Antibody Fv variants against the FAD assembly factor SdhE

The target was SdhE from Hyphomicrobiales: MNDALIIRKKQLLYRANHRGIKEMDIIIGGYADAFIMDMPVDVLDEFEKIMSELDRDLLTWFVGEVEVPAHIKSPLFDTILQHTIDRQKNK

The starting Fv, numbered sequentially along each chain, was: VH: QITLKESGPTLVKPTQTLTLTCTFSGFKFSLPFIYISWIRQPPGKALEWLASINAEDEKHYNPSLKSRLTVTKDTSKNQVVLTMTNMDPVDTATYYCARLLVSGFDYWGQGTLVTVSS VL: DIQMTQSPSSLSTSVGDRVTITCRASQDIPYDLAWYQQKPGKAPKLLIYDASSLQSGVASRFSGSGSGTDFTFTISSLQPEDVATYFCQQLYSYPLTFGQGTKLEIK

This is the structural model for those sequences.
């Protein structure tokens, strides 16, 4: 059965891996590759919100150049960052 | 505000060891694609990449100079240290530290001129 | 090692002119090429990454194109502040290597 949720997850997976800068493919694409198919709808909504920001802004927040704004600051944001860090250690 | 700054001696005698410190601020040195790198430029000549190190202690060296180079880090101080042994007058150059992302060297220190002479 | 060769080595032209600099890699580097501007006594500044992408805060008169082994850097209308040396650099493989530079002057 083609679930509308499965279609949405596949579309977001594509967007997550076709970023304007390679660093966001690593962070956003890498997290989506690992987890998007298992995300419940509320997590998927939050993930879409984060990945809809400009790639240059996302980079400055993930790298810690600029403080993460209140509407993006979340446990999910921190989890995406930590996943990227942990992947490097285990490669 | 991202900054990088090179510090160390500006005059070195032949055969001595050069030690340069890069002190950086304004970003977290924790992501796997961020390297602090050393690049040199002899007066009026091309840039030459020397070494790179990331937060996981992954190191890359210019193979033509690898026997003479050591790069280390102190993450708690936001410092990266380059050591280059057996200095020679041909090593006279401006030495830069720079942040390397996947896209390139996006932030550079001001550079420090190191002169190697008797 | 991947050798990067720039052409021309120097160029003297007038304000308002279109400037073109080429860079050739000794082997295929798909799009893994950056362009830097270096003014006298200053560190390089990243202008173009991934062959054609404009770095944040860089004027739109600067552009890049090409892939594989042949790359072009363009200033659409030269300004007085564009007097500098320009370098290409490959990021495809270690060791990271730079072109020898192109010195741009205003006549």
């Amino acid at each position: 059965m083609n679930d509308a949720l499965i279609i949405r997850k596949k579309q977001l997976l594509y967007r997550a891996n076709h970023r304007g800068i390679k660093e966001m493919d690593i962070i956003i694409g890498g997290y989506a590759d690992a987890f998007i198919m298992d995300m419940p709808v509320d997590v998927l909504d939050e993930f879409e919100k984060i990945m809809s920001e400009l790639d240059r802004d996302l980079l400055t927040w993930f790298v810690g150049e600029v403080e993460v704004p209140a509407h993006i600051k979340s446990p999910l944001f921190d989890t995406i960052l930590q996943h990227t860090i942990d992947r490097q250690k285990n490669k | 505000q991202i900054t990088l700054k090179e510090s160390g001696p500006t005059l070195v005698k032949p055969t001595q060891t050069l030690t340069l410190t890069c002190t950086f601020s304004g970003f977290k040195f924790s992501l796997p694609f961020i390297y602090i790198s050393w690049i040199r430029q002899p007066p009026g000549k091309a840039l030459e990449w020397l070494a790179s190190i990331n937060a996981e202690d992954e190191k890359h060296y210019n193979p033509s100079l690898k026997s003479r180079l050591t790069v280390t880090k102190d993450t708690s101080k936001n410092q990266v240290v380059l050591t280059m042994t057996n200095m020679d007058p041909v090593d006279t150059a401006t030495y830069y530290c720079a942040r390397l992302l996947v896209s390139g060297f996006d932030y550079w220190g001001q550079g420090t001129l190191v002169t190697v002479s008797s | 090692d991947i050798q990067m060769t720039q052409s021309p080595s120097s160029l003297s032209t007038s304000v308002g002119d279109r400037v073109t600099i080429t860079c050739r890699a000794s082997q295929d580097i798909p799009y893994d090429l950056a362009w830097y501007q270096q003014k006298p006594g200053k560190a390089p500044k990243l202008l173009i990454y991934d062959a054609s992408s404009l770095q944040s805060g860089v004027a739109s008169r600067f552009s890049g194109s090409g892939s594989g082994t042949d790359f072009t850097f363009t200033i659409s209308s030269l300004q007085p502040e564009d007097v500098a040396t320009y370098f290409c650099q490959q990021l495809y493989s270690y060791p990271l290597t730079f072109g020898q530079g192109t010195k741009l002057e205003i006549k």

Every structure and every effect on binding described here was predicted by computation, not measured.

1. The first variant was heavy Glu58→Trp, at a CDR-H2 position with no stable target contact. Predicted affinity decreased, so the starting Fv remained the working design. The tryptophan only grazed target Gln88, and although heavy Phe33 gained target Leu59, heavy Leu101 lost target Glu23. The large ring probably found too little surface to bury.

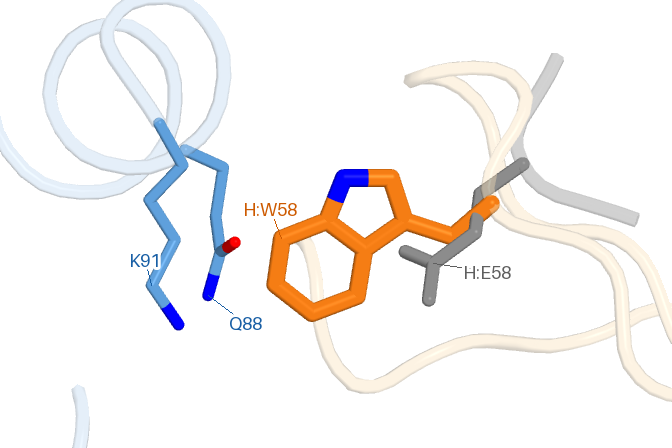
Heavy Glu58→Trp near target Gln88 and Lys91, with the old side chain gray, the new one orange and target residues blue. Only one of the repeated predictions is pictured each time, with dashes for its possible hydrogen bonds; a bond that most other predictions lack is treated as absent in the text.

2. Heavy Leu31→Trp enlarged a CDR-H1 residue that nestled against target Val63, Leu81 and Thr84. Predicted affinity decreased sharply. The variant could not be placed reliably on the target, perhaps because an indole was too bulky for this largely nonpolar patch.

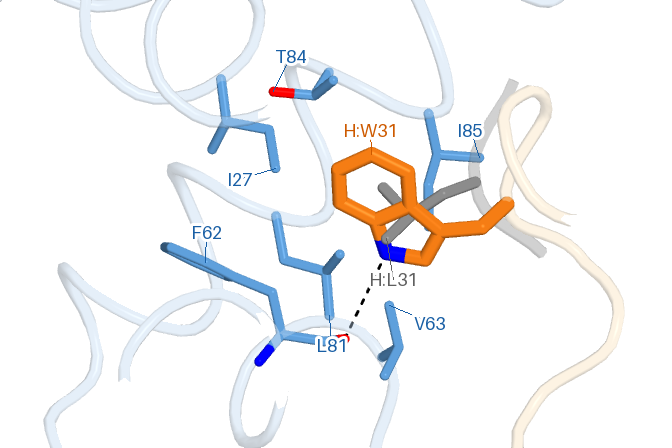
Heavy Leu31→Trp among target Ile27, Phe62, Val63, Leu81, Thr84 and Ile85.

3. Heavy Pro32→Tyr replaced a CDR-H1 proline resting against target Gln88. Predicted affinity was essentially unchanged, and the edit was not kept. Tyrosine touched target Ile26 and Gln88 and made a backbone hydrogen bond to the latter, while heavy Glu56 lost target Lys89. The gains and losses may have cancelled.

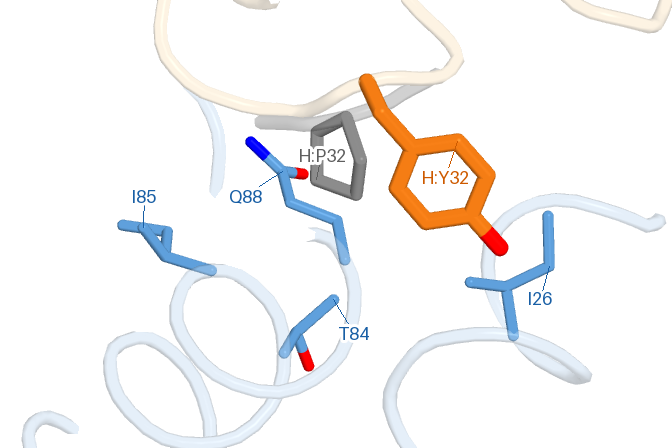
Heavy Pro32→Tyr with target Ile26, Thr84, Ile85 and Gln88.

4. Light Tyr31→Asp changed a CDR-L1 residue that had no persistent partner on the target. A large increase in predicted affinity made this the working design. The aspartate formed a salt bridge with target Lys22, which light Asp32 and Asp50 already engaged. An idle aromatic ring had apparently given way to useful negative charge around the lysine's ammonium group.

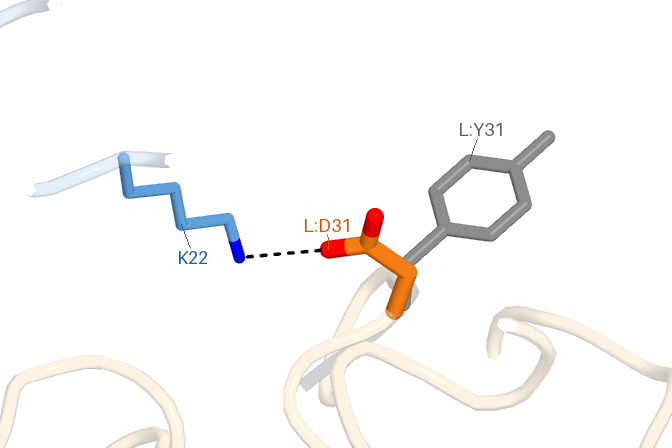
Light Tyr31→Asp beside target Lys22.

5. Light Asp50→Trp replaced the CDR-L2 aspartate that lay against target Lys22 and paired with its charge. Predicted affinity decreased greatly. No dependable binding geometry emerged, so the lost salt bridge and the added bulk were both plausible causes.

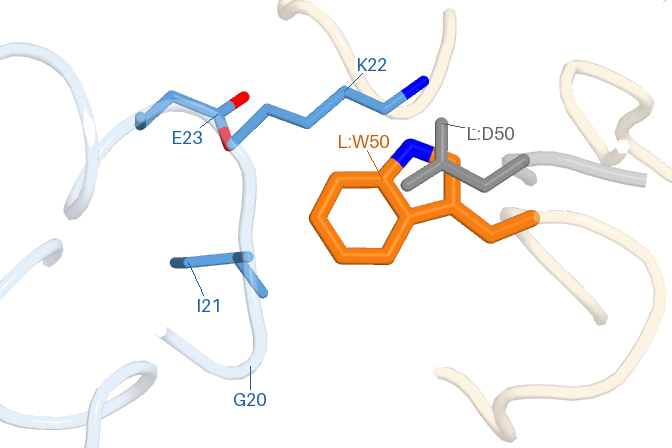
Light Asp50→Trp with target Gly20, Ile21, Lys22 and Glu23.

6. Heavy Leu31→Phe/Phe33→Asn altered CDR-H1. In the working design, the leucine contacted target Ile27, Phe62, Val63, Leu81 and Thr84, while the phenylalanine covered target Glu23, Ile26 and Ile27. The result was a steep decrease in predicted affinity, and the modelled complex was uncertain. Crowding at the first position or lost hydrophobic surface at the second could have been responsible, but neither edit was tested alone.

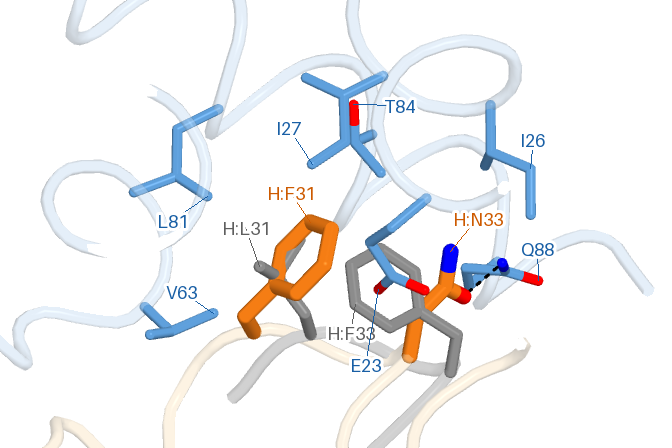
Heavy Leu31→Phe/Phe33→Asn with target residues including Ile26, Ile27, Val63 and Leu81.

7. Heavy Arg99→His/light Gln55→Tyr involved both chains. The CDR-H3 arginine had formed a salt bridge with target Glu65, and the CDR-L2 glutamine had brushed target Arg56. Predicted affinity decreased substantially. The new tyrosine leaned on target Arg56 and heavy Tyr107 hydrogen-bonded to target Glu65, but the histidine made no lasting contact and heavy Leu31 lost target Phe62. The missing salt bridge was a likely contributor, though the paired edits left that open.

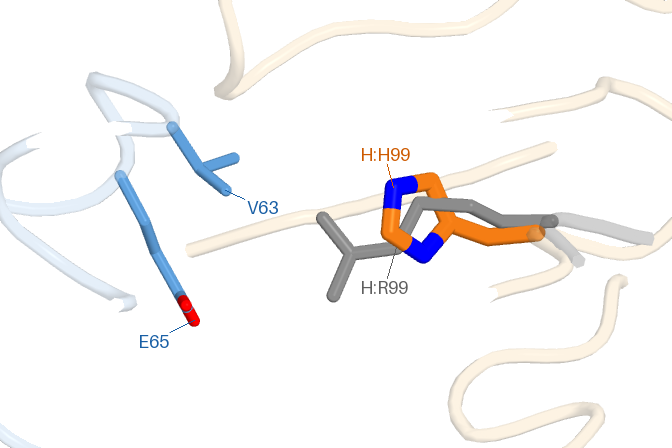
Heavy Arg99→His near target Val63 and Glu65.

8. Heavy Ser103→Tyr changed a CDR-H3 serine that held target Glu23 through backbone and side-chain hydrogen bonds. This variant showed a large decrease in predicted affinity. Tyrosine lay against target Glu23 and Leu59 without those bonds, while heavy Leu31 lost target Phe62 and light Asp50 lost its packing against target Lys22. The ring probably could not fit where a small hydroxyl had met the carboxylate.

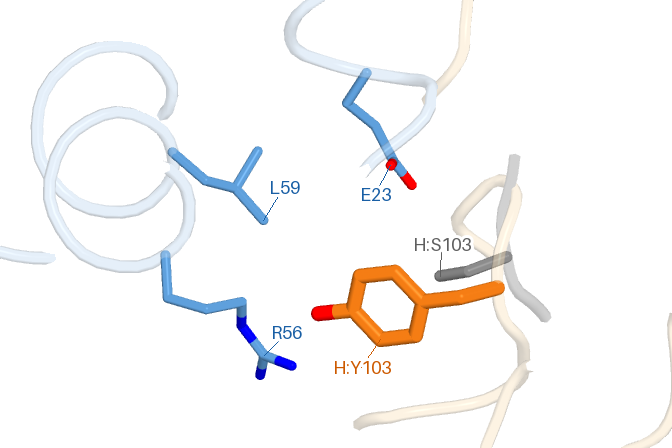
Heavy Ser103→Tyr with target Glu23, Arg56 and Leu59.

9. Heavy Arg99→Asn replaced only the salt-bridge partner of target Glu65. Predicted affinity decreased steeply, and no trustworthy arrangement of the complex was found. Asparagine is short and neutral, so this result, like the histidine variant, suggested that the position needed arginine's reach and positive charge.

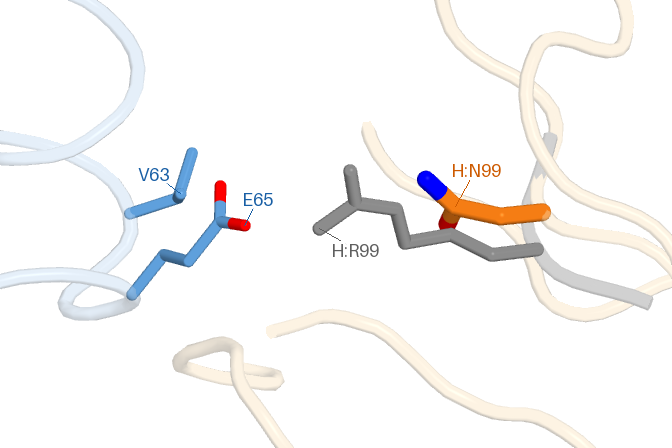
Heavy Arg99→Asn near target Val63 and Glu65.

10. Heavy Ser30→Arg/Glu56→Ala changed a CDR-H1 serine that skimmed target Ile85 and a CDR-H2 glutamate that rested against target Lys89. Predicted affinity increased, and both edits entered the working design. Arginine hydrogen-bonded to the backbone of target Phe62 and lay along target Leu81 and Ile85, while alanine touched target Gln88 and Lys89. Arginine's aliphatic stem and polar tip seemed well suited to that mixed surface, but either edit could have supplied the gain.

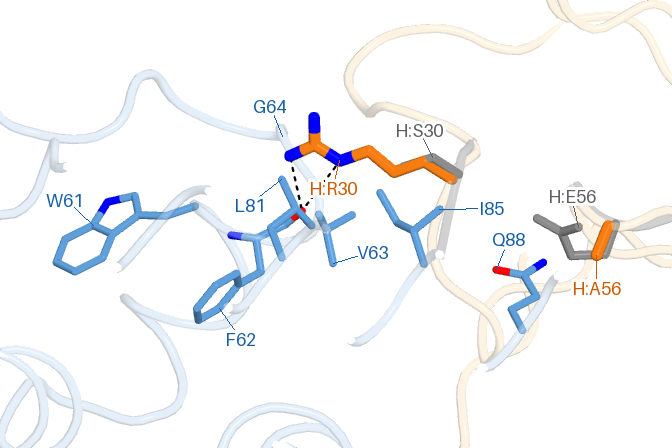
Heavy Ser30→Arg/Glu56→Ala with target residues including Trp61, Phe62, Leu81, Ile85 and Gln88.

11. Heavy Ile34→Thr put a smaller, more polar residue at a CDR-H1 position touching target Val63. Predicted affinity stayed about level, and the working design kept isoleucine. Threonine made no consistent target contact, which suggested that direct contact from this position contributed little.

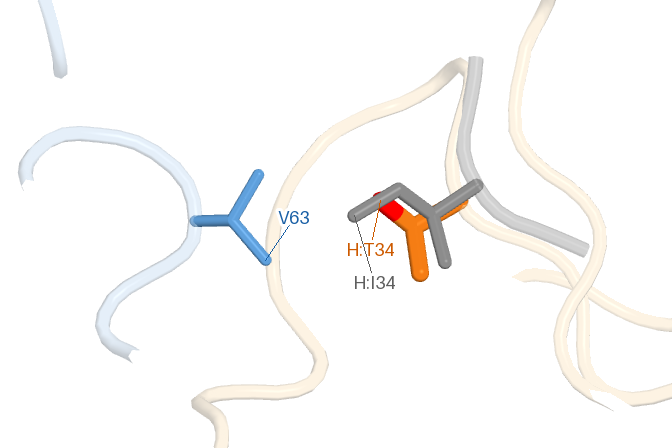
Heavy Ile34→Thr beside target Val63.

12. Heavy Pro32→Tyr/Asn54→Tyr replaced the proline, by now against target Thr84 and Gln88, and a CDR-H2 asparagine that just reached target Gln88. There was a large decrease in predicted affinity. Heavy Tyr32 contacted target Ile26, Gln88 and Lys91, with hydrogen bonds to target Arg87 and Gln88, and heavy Tyr54 also met that glutamine. However, heavy Phe27 lost target Val63, and heavy Arg99 lost its salt bridge. The two rings may have shifted the Fv away from those partners. The proline edit alone had been neutral in an earlier background, pointing tentatively to the second tyrosine or the combination.

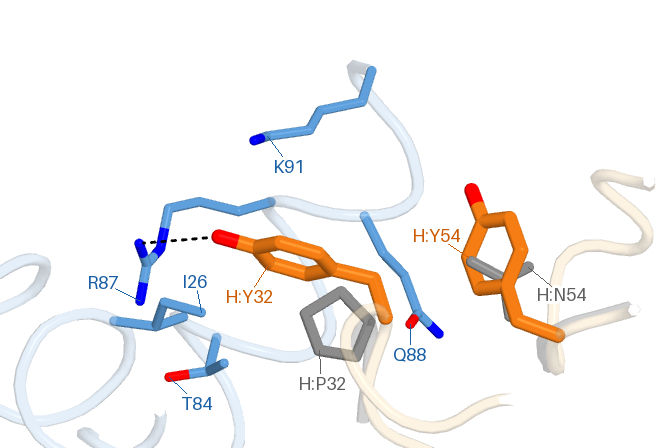
Heavy Pro32→Tyr/Asn54→Tyr with target Ile26, Thr84, Arg87, Gln88 and Lys91.

13. Heavy Val102→Ile extended a CDR-H3 residue that sat against target Lys22 and Glu23 and hydrogen-bonded to the glutamate through its backbone. Predicted affinity hardly moved, so valine stayed. Isoleucine preserved those interactions and also reached target Ile26, apparently too small an addition to matter.

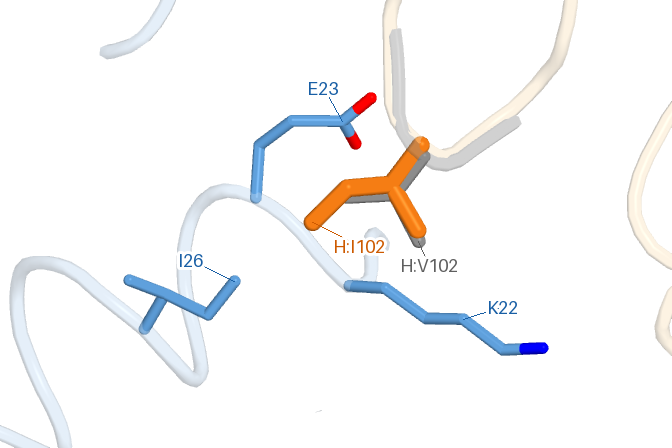
Heavy Val102→Ile with target Lys22, Glu23 and Ile26.

14. Heavy Ile34→Leu exchanged the isoleucine touching target Val63 for its isomer. Predicted affinity increased, and the edit was carried forward. Leucine made only glancing contact with target Val63, but heavy Leu31 regained contact with target Ile27. Since threonine had given up direct contact at no evident cost, the benefit was probably indirect, perhaps through the way leucine supported CDR-H1.

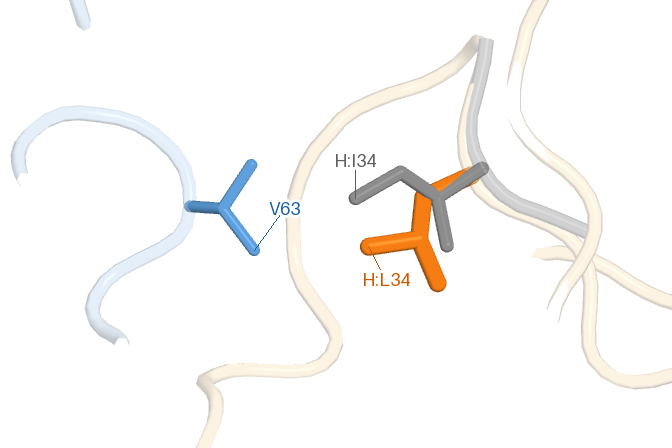
Heavy Ile34→Leu beside target Val63.

15. Heavy Glu58→Asn/Val102→Leu changed a glutamate with no regular target partner and the valine lying against target Lys22 and Glu23. No appreciable change in predicted affinity followed, and neither edit was kept. Asparagine brushed target Gln88, and leucine retained the valine's interactions. Heavy Phe33 gained target Leu59, while heavy Ser103 lost its hydrogen bonds to target Glu23. The contacts did not clearly explain why that loss was tolerated.

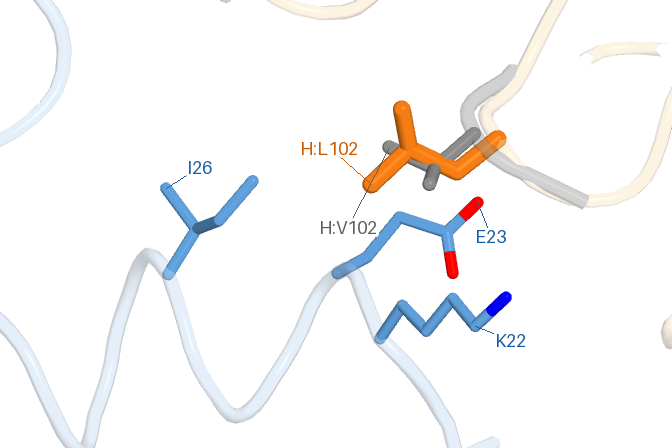
Heavy Val102→Leu with target Lys22, Glu23 and Ile26.

The best design overall was variant 14, which carried heavy Ser30→Arg/Ile34→Leu/Glu56→Ala and light Tyr31→Asp. Its predicted affinity was greatly increased over the start, and its interface was modelled with confidence. Its sequence was: VH: QITLKESGPTLVKPTQTLTLTCTFSGFKFRLPFLYISWIRQPPGKALEWLASINAADEKHYNPSLKSRLTVTKDTSKNQVVLTMTNMDPVDTATYYCARLLVSGFDYWGQGTLVTVSS VL: DIQMTQSPSSLSTSVGDRVTITCRASQDIPDDLAWYQQKPGKAPKLLIYDASSLQSGVASRFSGSGSGTDFTFTISSLQPEDVATYFCQQLYSYPLTFGQGTKLEIK

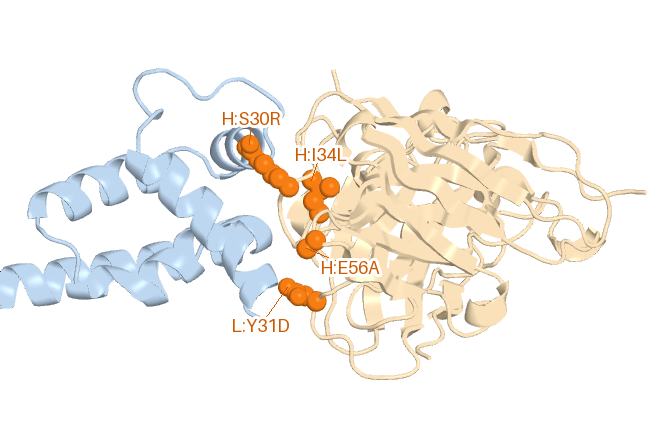
The whole final complex, with the target pale blue, the Fv pale orange and side chains that differ from the start as orange spheres.

Against SdhE, the predictions favored matching the target's charges: aspartates at light 31, 32 and 50 around target Lys22, and arginine at heavy 99 opposite target Glu65. At target Glu23, they favored a small serine at heavy 103 beside an aliphatic residue at heavy 102, where the exact shape seemed to matter little.

CDR-H1 carried much of the hydrophobic interface, with leucine at heavy 31 against target Ile27, Phe62, Val63 and Leu81, and phenylalanine at heavy 33 over target Ile26 and Ile27. The predictions also preferred leucine at heavy 34, and arginine at heavy 30 together with alanine at heavy 56. They disfavored giving up the salt bridges or putting large aromatics at heavy 31, 58 or 103, at light 50, or at heavy 32 and 54 together. Extra contacts brought no predicted benefit when they came at the expense of established salt bridges or hydrogen bonds.